# Varying a helical minibinder against a 4-fold beta flower protein

The starting design was a 67-residue, three-helix minibinder, modelled with its first and third helices against a sheet of its target, a 4-fold beta flower protein from Gammaproteobacteria.

Target: MNVLITHQFNFQMQNIPEQLRQEVFNLFNFASAASRDEIVNAPFVTNIVSQSGDIFTMLGENVRIFCSFSSPDSDDLFFLDVSEVKLSNPTFDKRVKADDISLFNVQGRPVAYVSDGSEQVIYLFNGLPVAYIDGNNNVYGFNGKHLGWFEDNILWDHHGGRVGFTKSSYCGFTSFEPFKGFKQFKPFKAYAQYAPYKPYKGYSNSNSDLEAWLMQGR

Starting design: MRALIKRLQPSFLPFLMHQINNPDEYGFSPEEVEENKKLYKKIKDDYESGKHDDSVLKDMIDFLKAL

Computed backbone of the complex, before any changes:
Amino acid sequence: MNVLITHQFNFQMQNIPEQLRQEVFNLFNFASAASRDEIVNAPFVTNIVSQSGDIFTMLGENVRIFCSFSSPDSDDLFFLDVSEVKLSNPTFDKRVKADDISLFNVQGRPVAYVSDGSEQVIYLFNGLPVAYIDGNNNVYGFNGKHLGWFEDNILWDHHGGRVGFTKSSYCGFTSFEPFKGFKQFKPFKAYAQYAPYKPYKGYSNSNSDLEAWLMQGR
Amino acid sequence: MRALIKRLQPSFLPFLMHQINNPDEYGFSPEEVEENKKLYKKIKDDYESGKHDDSVLKDMIDFLKAL
């Protein structure tokens, strides 16, 4: 990427202890040699403002760099700011969740996410719990209705149509993700319907809207 | 830079509103919630008035540094 240094970044470098500046240079050298995909997939990169990475951080051992891509199509990467890592700031990790999986409709618009935890619950971005995924990739509503399957990073309907995608499965540009609303209290699970036979996985998109499809399980 | 900031403000506003509406989940005090509301109004007013400069970016990043 073409790494662009802001005035604010240069100013804040004065607050970085000299022995830590090599970590900043190492991250700069990585970003300069890396592609966009290599940066987005790096284990030390964390999205902060949306899962599309509108503002993200690169974490060293003792430093954190705040970054943004200039635009969706640009090779320009801004280093916006830098700070020393405060190991006693657990609220930062609590306030930012990078492990959740965003779900996009057929237009590439973000609708919902799979929460990363002991239960695979699907929330709308407003925080409404609408579905869950069982141990066999079945997607159920909390009313017990079988909605379809989550396989190969695709939500499949009962006709083998594609109703939803992750970033890795969507063949196109995705819109930026909104922030996650407060998670509402999960309903108790009703008795789950027997899962039907899985159809052939088609190459066609479902006629169902992803939000409306998920809302059937309420 | 201006184009970047103009693109970031609409993305940051929903993010900040989520923090305002969910203080217990994110460990915000009532005092911090009131400061976050003031910040939200400032960034929203700046966006609507066409202000997309380095001071707006600093406001957003300073919030993120304090998380």

The binder's Leu4, Leu8, Phe12, Phe15, Leu57, Ile61 and Leu64 covered a hydrophobic surface that included the target's Ile48, Val49, Ile55, Phe66, Phe78 and Leu80. Binder Arg7 and Lys65 formed salt bridges with target Asp54 and Asp81, respectively, and the loop after helix 1 lay against target Arg95.

All structures here are models, so every effect on binding is a prediction, not a measurement. Each variant was built on and compared with the incumbent, the best design up to that point.

## F15T and I61S

Binder Phe15 had packed against target Ile48, Val49 and Phe179, and Ile61 against Ile55, Phe66, Leu80 and Asp81. With both changed, computed binding went down sharply. No reliable pose emerged, probably because small polar side chains left hydrophobic surface uncovered.

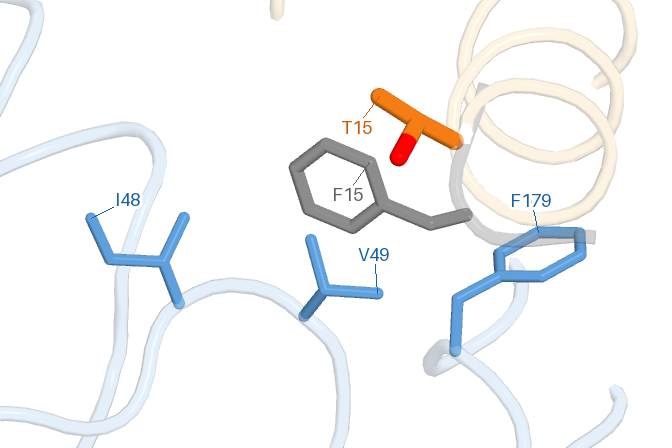
F15T laid onto the earlier pose near target Ile48, Val49 and Phe179, with the old side chain gray, the new one orange and target residues blue. Only one of the repeated predictions is pictured each time, with dashes for its possible hydrogen bonds; the description keeps to bonds found in a majority of the models.

## S11A and I61M

Binder Ser11 had hydrogen-bonded to target Asp54, while Ile61 sat on the patch around Phe66. Predicted binding was improved, and this variant became the incumbent.

Ala11 still touched Asp54, without the hydrogen bond, and Met61 kept Phe66, Leu80 and Asp81 but left Ile55. The pose shifted, letting binder Arg7 hydrogen-bond to target Ser68 and Met17 reach Lys180 and Gly181. Alanine's helix preference or methionine's flexibility may have helped; the two were not separated.

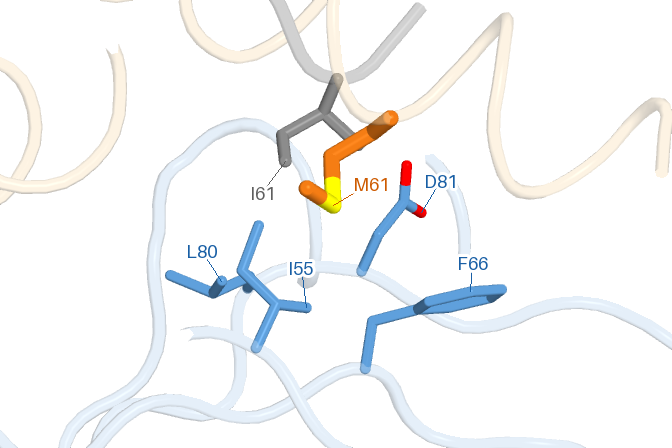
I61M with target Ile55, Phe66, Leu80 and Asp81.

## N21D and L67R

Binder Asn21 had hydrogen-bonded to the backbone of target Gly181 and Lys183, and the terminal Leu67 grazed Phe92 and Arg95. The predicted effect was strongly negative, and the complex could not be modelled with confidence. Aspartate lacks asparagine's side-chain hydrogen-bond donor, and the new arginine may have been repelled by target Arg95.

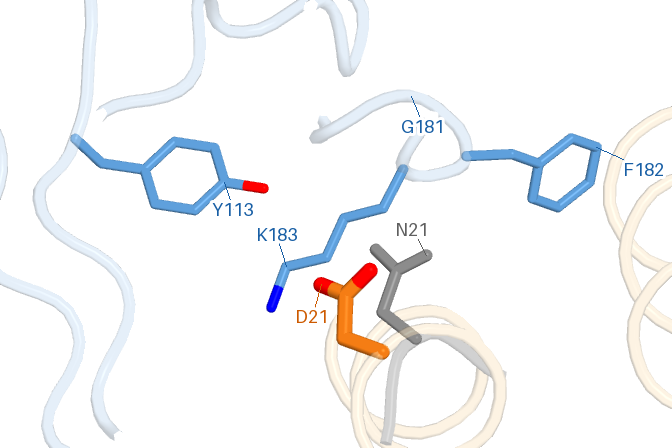
N21D laid onto the earlier pose, with target Tyr113, Gly181, Phe182 and Lys183.

## F15M and Y40A

In the incumbent, binder Phe15 rested on target Val49 and Tyr40 on Phe182. The variant came out behind in the prediction. Met15 still reached Val49, but Ala40 had no lasting contact, and binder Pro14 and Met17 lost their hold on the target's Phe179–Gly181 loop. Removing aromatic bulk plausibly loosened that side, despite a new salt bridge from binder Glu32 to target Arg95.

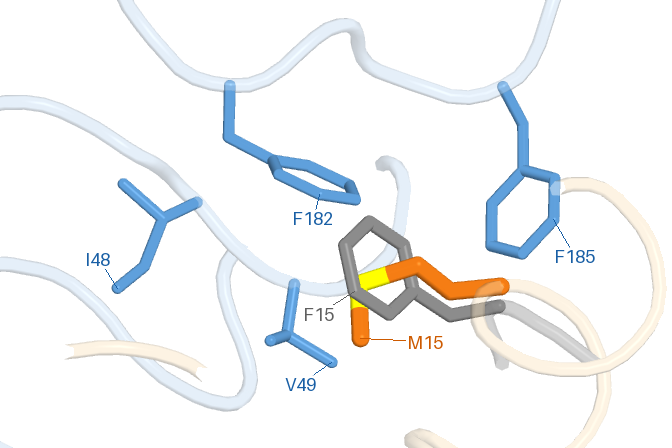
F15M, with the old binder laid onto the new pose near target Ile48, Val49, Phe182 and Phe185.

## M1E and L4I

Binder Met1 had touched target Thr6 and Phe78, and Leu4 also lay on Phe78. Predicted binding was reduced. Glu1 left Phe78 and hydrogen-bonded to target His7, while Ile4 stayed on the ring. In the shifted pose, binder Leu8 traded target Asp54 and Ser68 for Leu80. The new hydrogen bonds apparently did not make up for the altered packing.

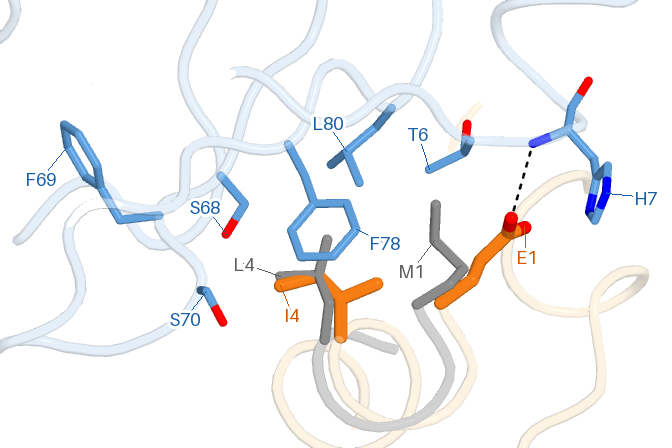
M1E and L4I, with the old binder laid onto the new pose near target Thr6, His7, Ser68, Phe78 and Leu80.

## I20Y and D54N

Binder Ile20 had packed on target Phe182, and the binder's own Asp54 only brushed target His7. These changes were expected to reduce affinity greatly. The pose was uncertain; tyrosine may have been too bulky beside Phe182, or helix 3 may have missed the aspartate near its start.

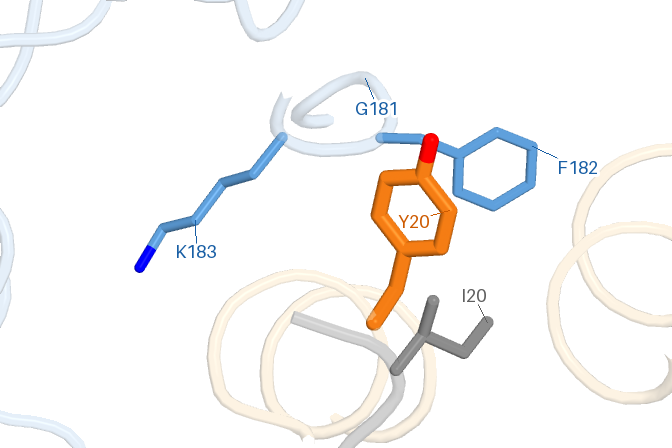
I20Y laid onto the earlier pose, with target Gly181, Phe182 and Lys183.

## P10V and K37W

Binder Pro10 had skimmed target Phe179, and Lys37 leaned on Phe182. Predicted binding was essentially unchanged, so the incumbent stayed. Neither new side chain held a contact, which suggests that both positions were peripheral.

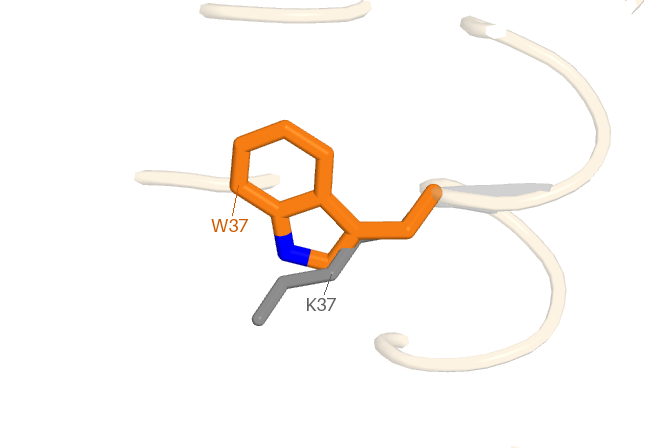
K37W, with the old binder laid onto the new pose and no target residue near enough to draw.

## H18N and F63Y

Binder His18 had made glancing contact with target Lys97 and Asp100, while Phe63 had no consistent partner. Computed binding went up, and both changes entered the incumbent.

Asn18 packed against target Lys180, whereas Tyr63 remained off the interface. Binder Phe12 gained target Ile55, Glu32 paired with Arg95, and Met17 moved from Lys180–Phe182 to Phe179. A compact amide may have suited that loop, although an indirect contribution from Tyr63 could not be excluded.

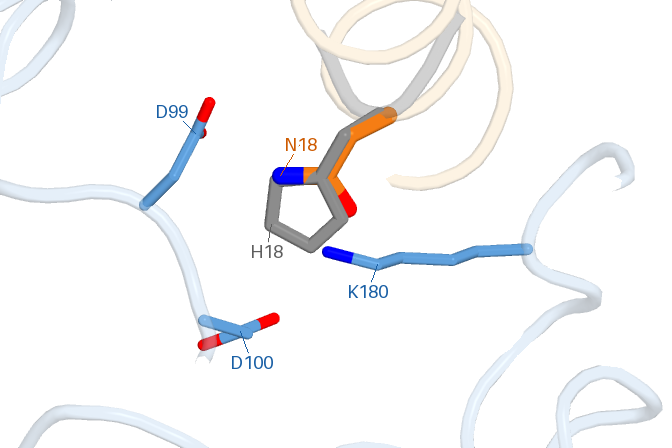
H18N, with the old binder laid onto the new pose near target Asp99, Asp100 and Lys180.

## P10A and M17Q

Binder Pro10 now lay on target Phe176, and Met17 on Phe179. The variant came out about level in the prediction and was not kept. Both new residues grazed target Lys167. Binder Phe12 lost target Val49 and Ile55, but new contacts, including Leu8 on Leu80 and Lys44 on Phe173, may have compensated.

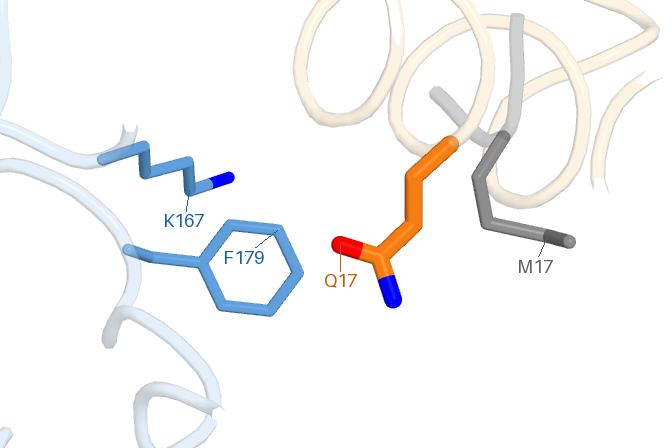
M17Q with target Lys167 and Phe179.

## M17Q and Q19L

Here the change at binder Met17, the partner of target Phe179, accompanied one at Gln19, which had hydrogen-bonded to the backbone of target Arg95. Computed binding hardly moved, and the incumbent remained. Gln17 had no steady partner and Leu19 merely brushed Arg95, so neither original interaction appeared essential.

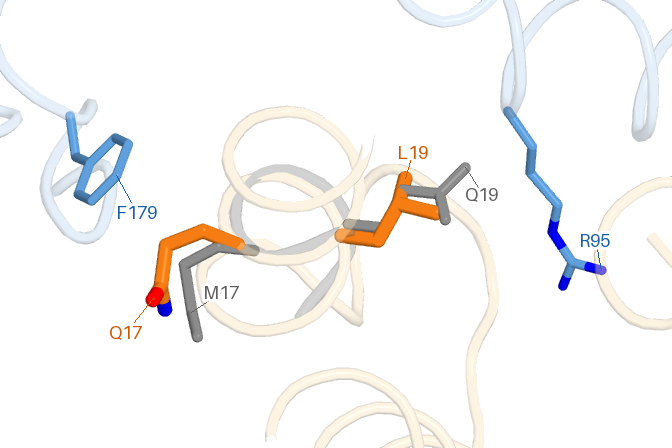
M17Q and Q19L with target Arg95 and Phe179.

## A3P and S49A

Neither binder Ala3 nor Ser49 had been in steady contact with the target. The variant fell far behind in the prediction and had no dependable pose. Contacts did not explain this, though proline may have disturbed the start of helix 1.

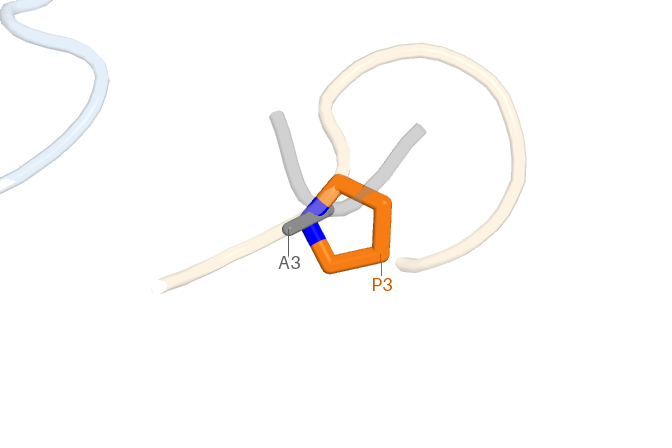
A3P, with no target residue near enough to draw.

## Y26N and E32A

Binder Tyr26 had packed on target Arg95 and Lys97, with a backbone hydrogen bond to Arg95, and Glu32 formed a salt bridge with the same arginine. The predicted effect was negative. Both positions disengaged, and binder Gln19 lost its bond to Arg95 too. An aromatic ring and a carboxylate both complement arginine, so losing them together probably weakened this site.

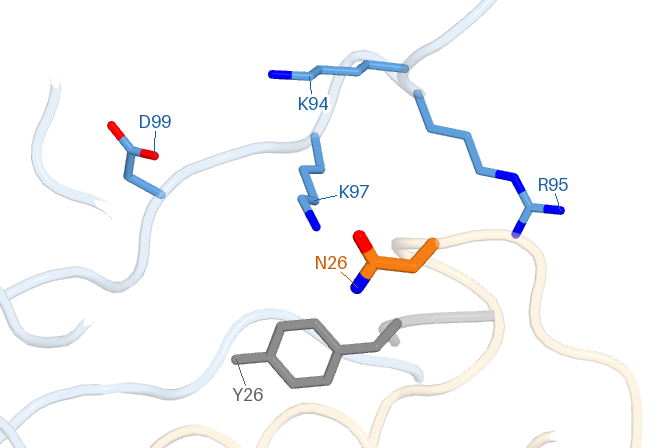
Y26N with target Lys94, Arg95, Lys97 and Asp99.

## L8I and D24E

Binder Leu8 had nestled among target Asp54, Ile55 and Ser68, while Asp24 just reached Lys94. Although both changes were conservative, computed binding dropped steeply, leaving no trustworthy pose. The more embedded position 8 was the likelier cause, since isoleucine branches closer to the backbone and may not have filled leucine's space.

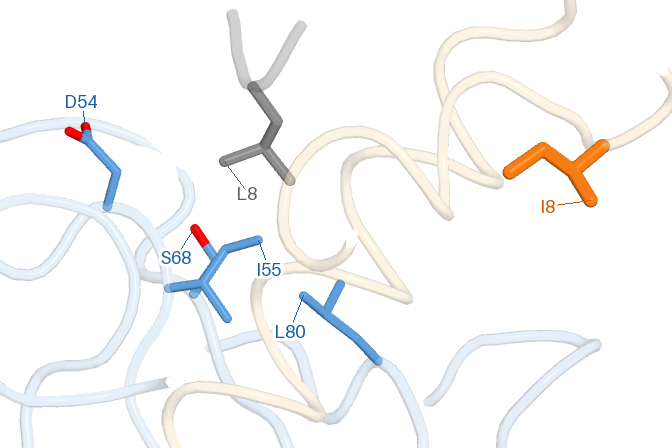
L8I laid onto the earlier pose, with target Asp54, Ile55, Ser68 and Leu80.

## L8G and G27Q

This variant altered the same leucine, beside target Ile55, along with binder Gly27, whose backbone had hydrogen-bonded to target Arg95. Predicted binding was greatly reduced, and the binder could not be placed reliably. Glycine at position 8 would remove the packing and weaken the helix, while glutamine might resist a loop conformation that glycine allowed.

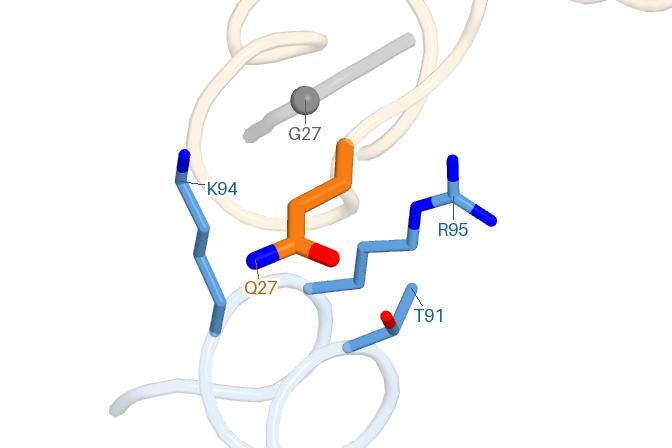
G27Q laid onto the earlier pose, with target Thr91, Lys94 and Arg95.

## L4S and Y40F

Binder Leu4 had covered target Phe78, and Tyr40 now lay against Phe179. A large loss of affinity was predicted. No convincing pose was found. Serine would cover Phe78 poorly, which seemed a greater disruption than removing tyrosine's hydroxyl, but neither change was tested alone.

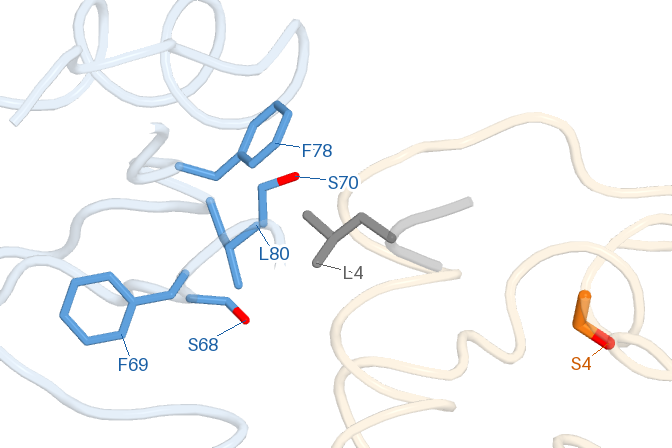
L4S laid onto the earlier pose, with target Ser68, Phe69, Ser70, Phe78 and Leu80.

## M17I and N18Y

Binder Met17 and Asn18 had sat on target Phe179 and Lys180, respectively. The predicted effect was heavily negative. Neither replacement held a contact, the pose moved, and binder Leu8 lost target Asp54 and Ile55. Since position 17 had tolerated glutamine, tyrosine's bulk at 18 was a reasonable suspect, though isoleucine's branching might also have mattered.

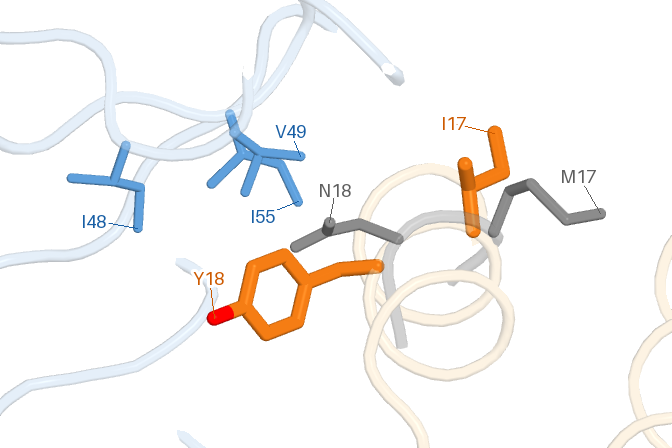
M17I and N18Y, with the old binder laid onto the new pose near target Ile48, Val49 and Ile55.

## Q19M and L57M

Binder Gln19 had bonded to the backbone of target Arg95, and Leu57 packed on Thr6 and Leu80. Computed binding went far down, with the pose unresolved. Leucine at 19 had been tolerated, so suspicion fell more on Met57, which may have fitted against Leu80 less snugly.

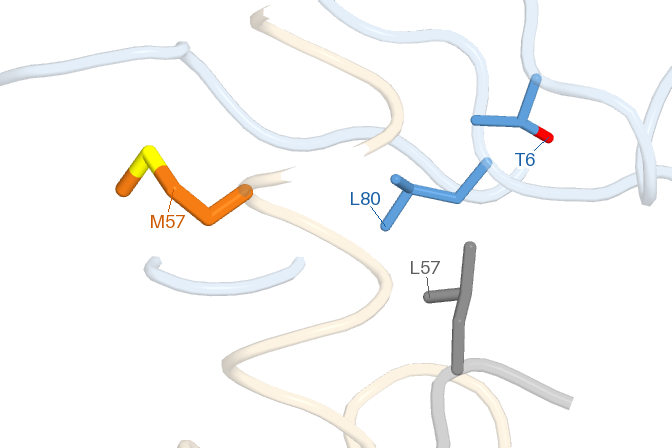
L57M laid onto the earlier pose, with target Thr6 and Leu80.

## The final design

The best design carried S11A, I61M, H18N and F63Y. It came out far ahead of the start in the prediction, with a confidently modelled interface.

Final design: MRALIKRLQPAFLPFLMNQINNPDEYGFSPEEVEENKKLYKKIKDDYESGKHDDSVLKDMMDYLKAL

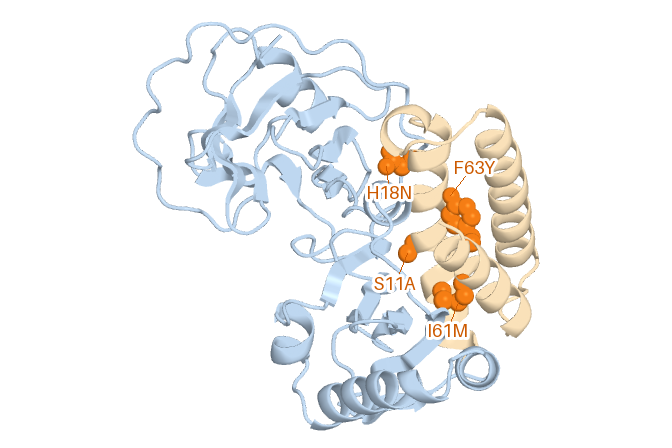
The final complex, with the target pale blue, the binder pale orange and the changed side chains as orange spheres.

## What this target wants

Because changes came in pairs, individual preferences remained inferences. Above all, the predictions favored well-fitted hydrophobic cover of the target's sheet: binder Leu4 on Phe78, Leu8 by Ile55, Phe12 and Phe15 on Val49, Leu57 on Leu80, and Met61 and Leu64 on Phe66. Small or polar replacements at positions 4, 8, 15 and 61 appeared only in losing variants, as did even the conservative L4I, L8I and L57M.

Around that core, the favored design had complementary charges, with binder Arg7 against target Asp54 and Lys65 against Asp81, though neither was varied. At target Arg95, the predictions favored keeping binder Tyr26, Gly27 and Glu32. Along the target's Phe179–Lys183 loop, they favored asparagines at binder positions 18 and 21 and tyrosine at 40. Positions 10, 17, 19 and 37 tolerated some substitutions, and 11 did not need its hydroxyl.

The predictions argued for avoiding extra bulk at binder positions 18 and 20, proline at 3, and a positive charge at 67 beside target Arg95.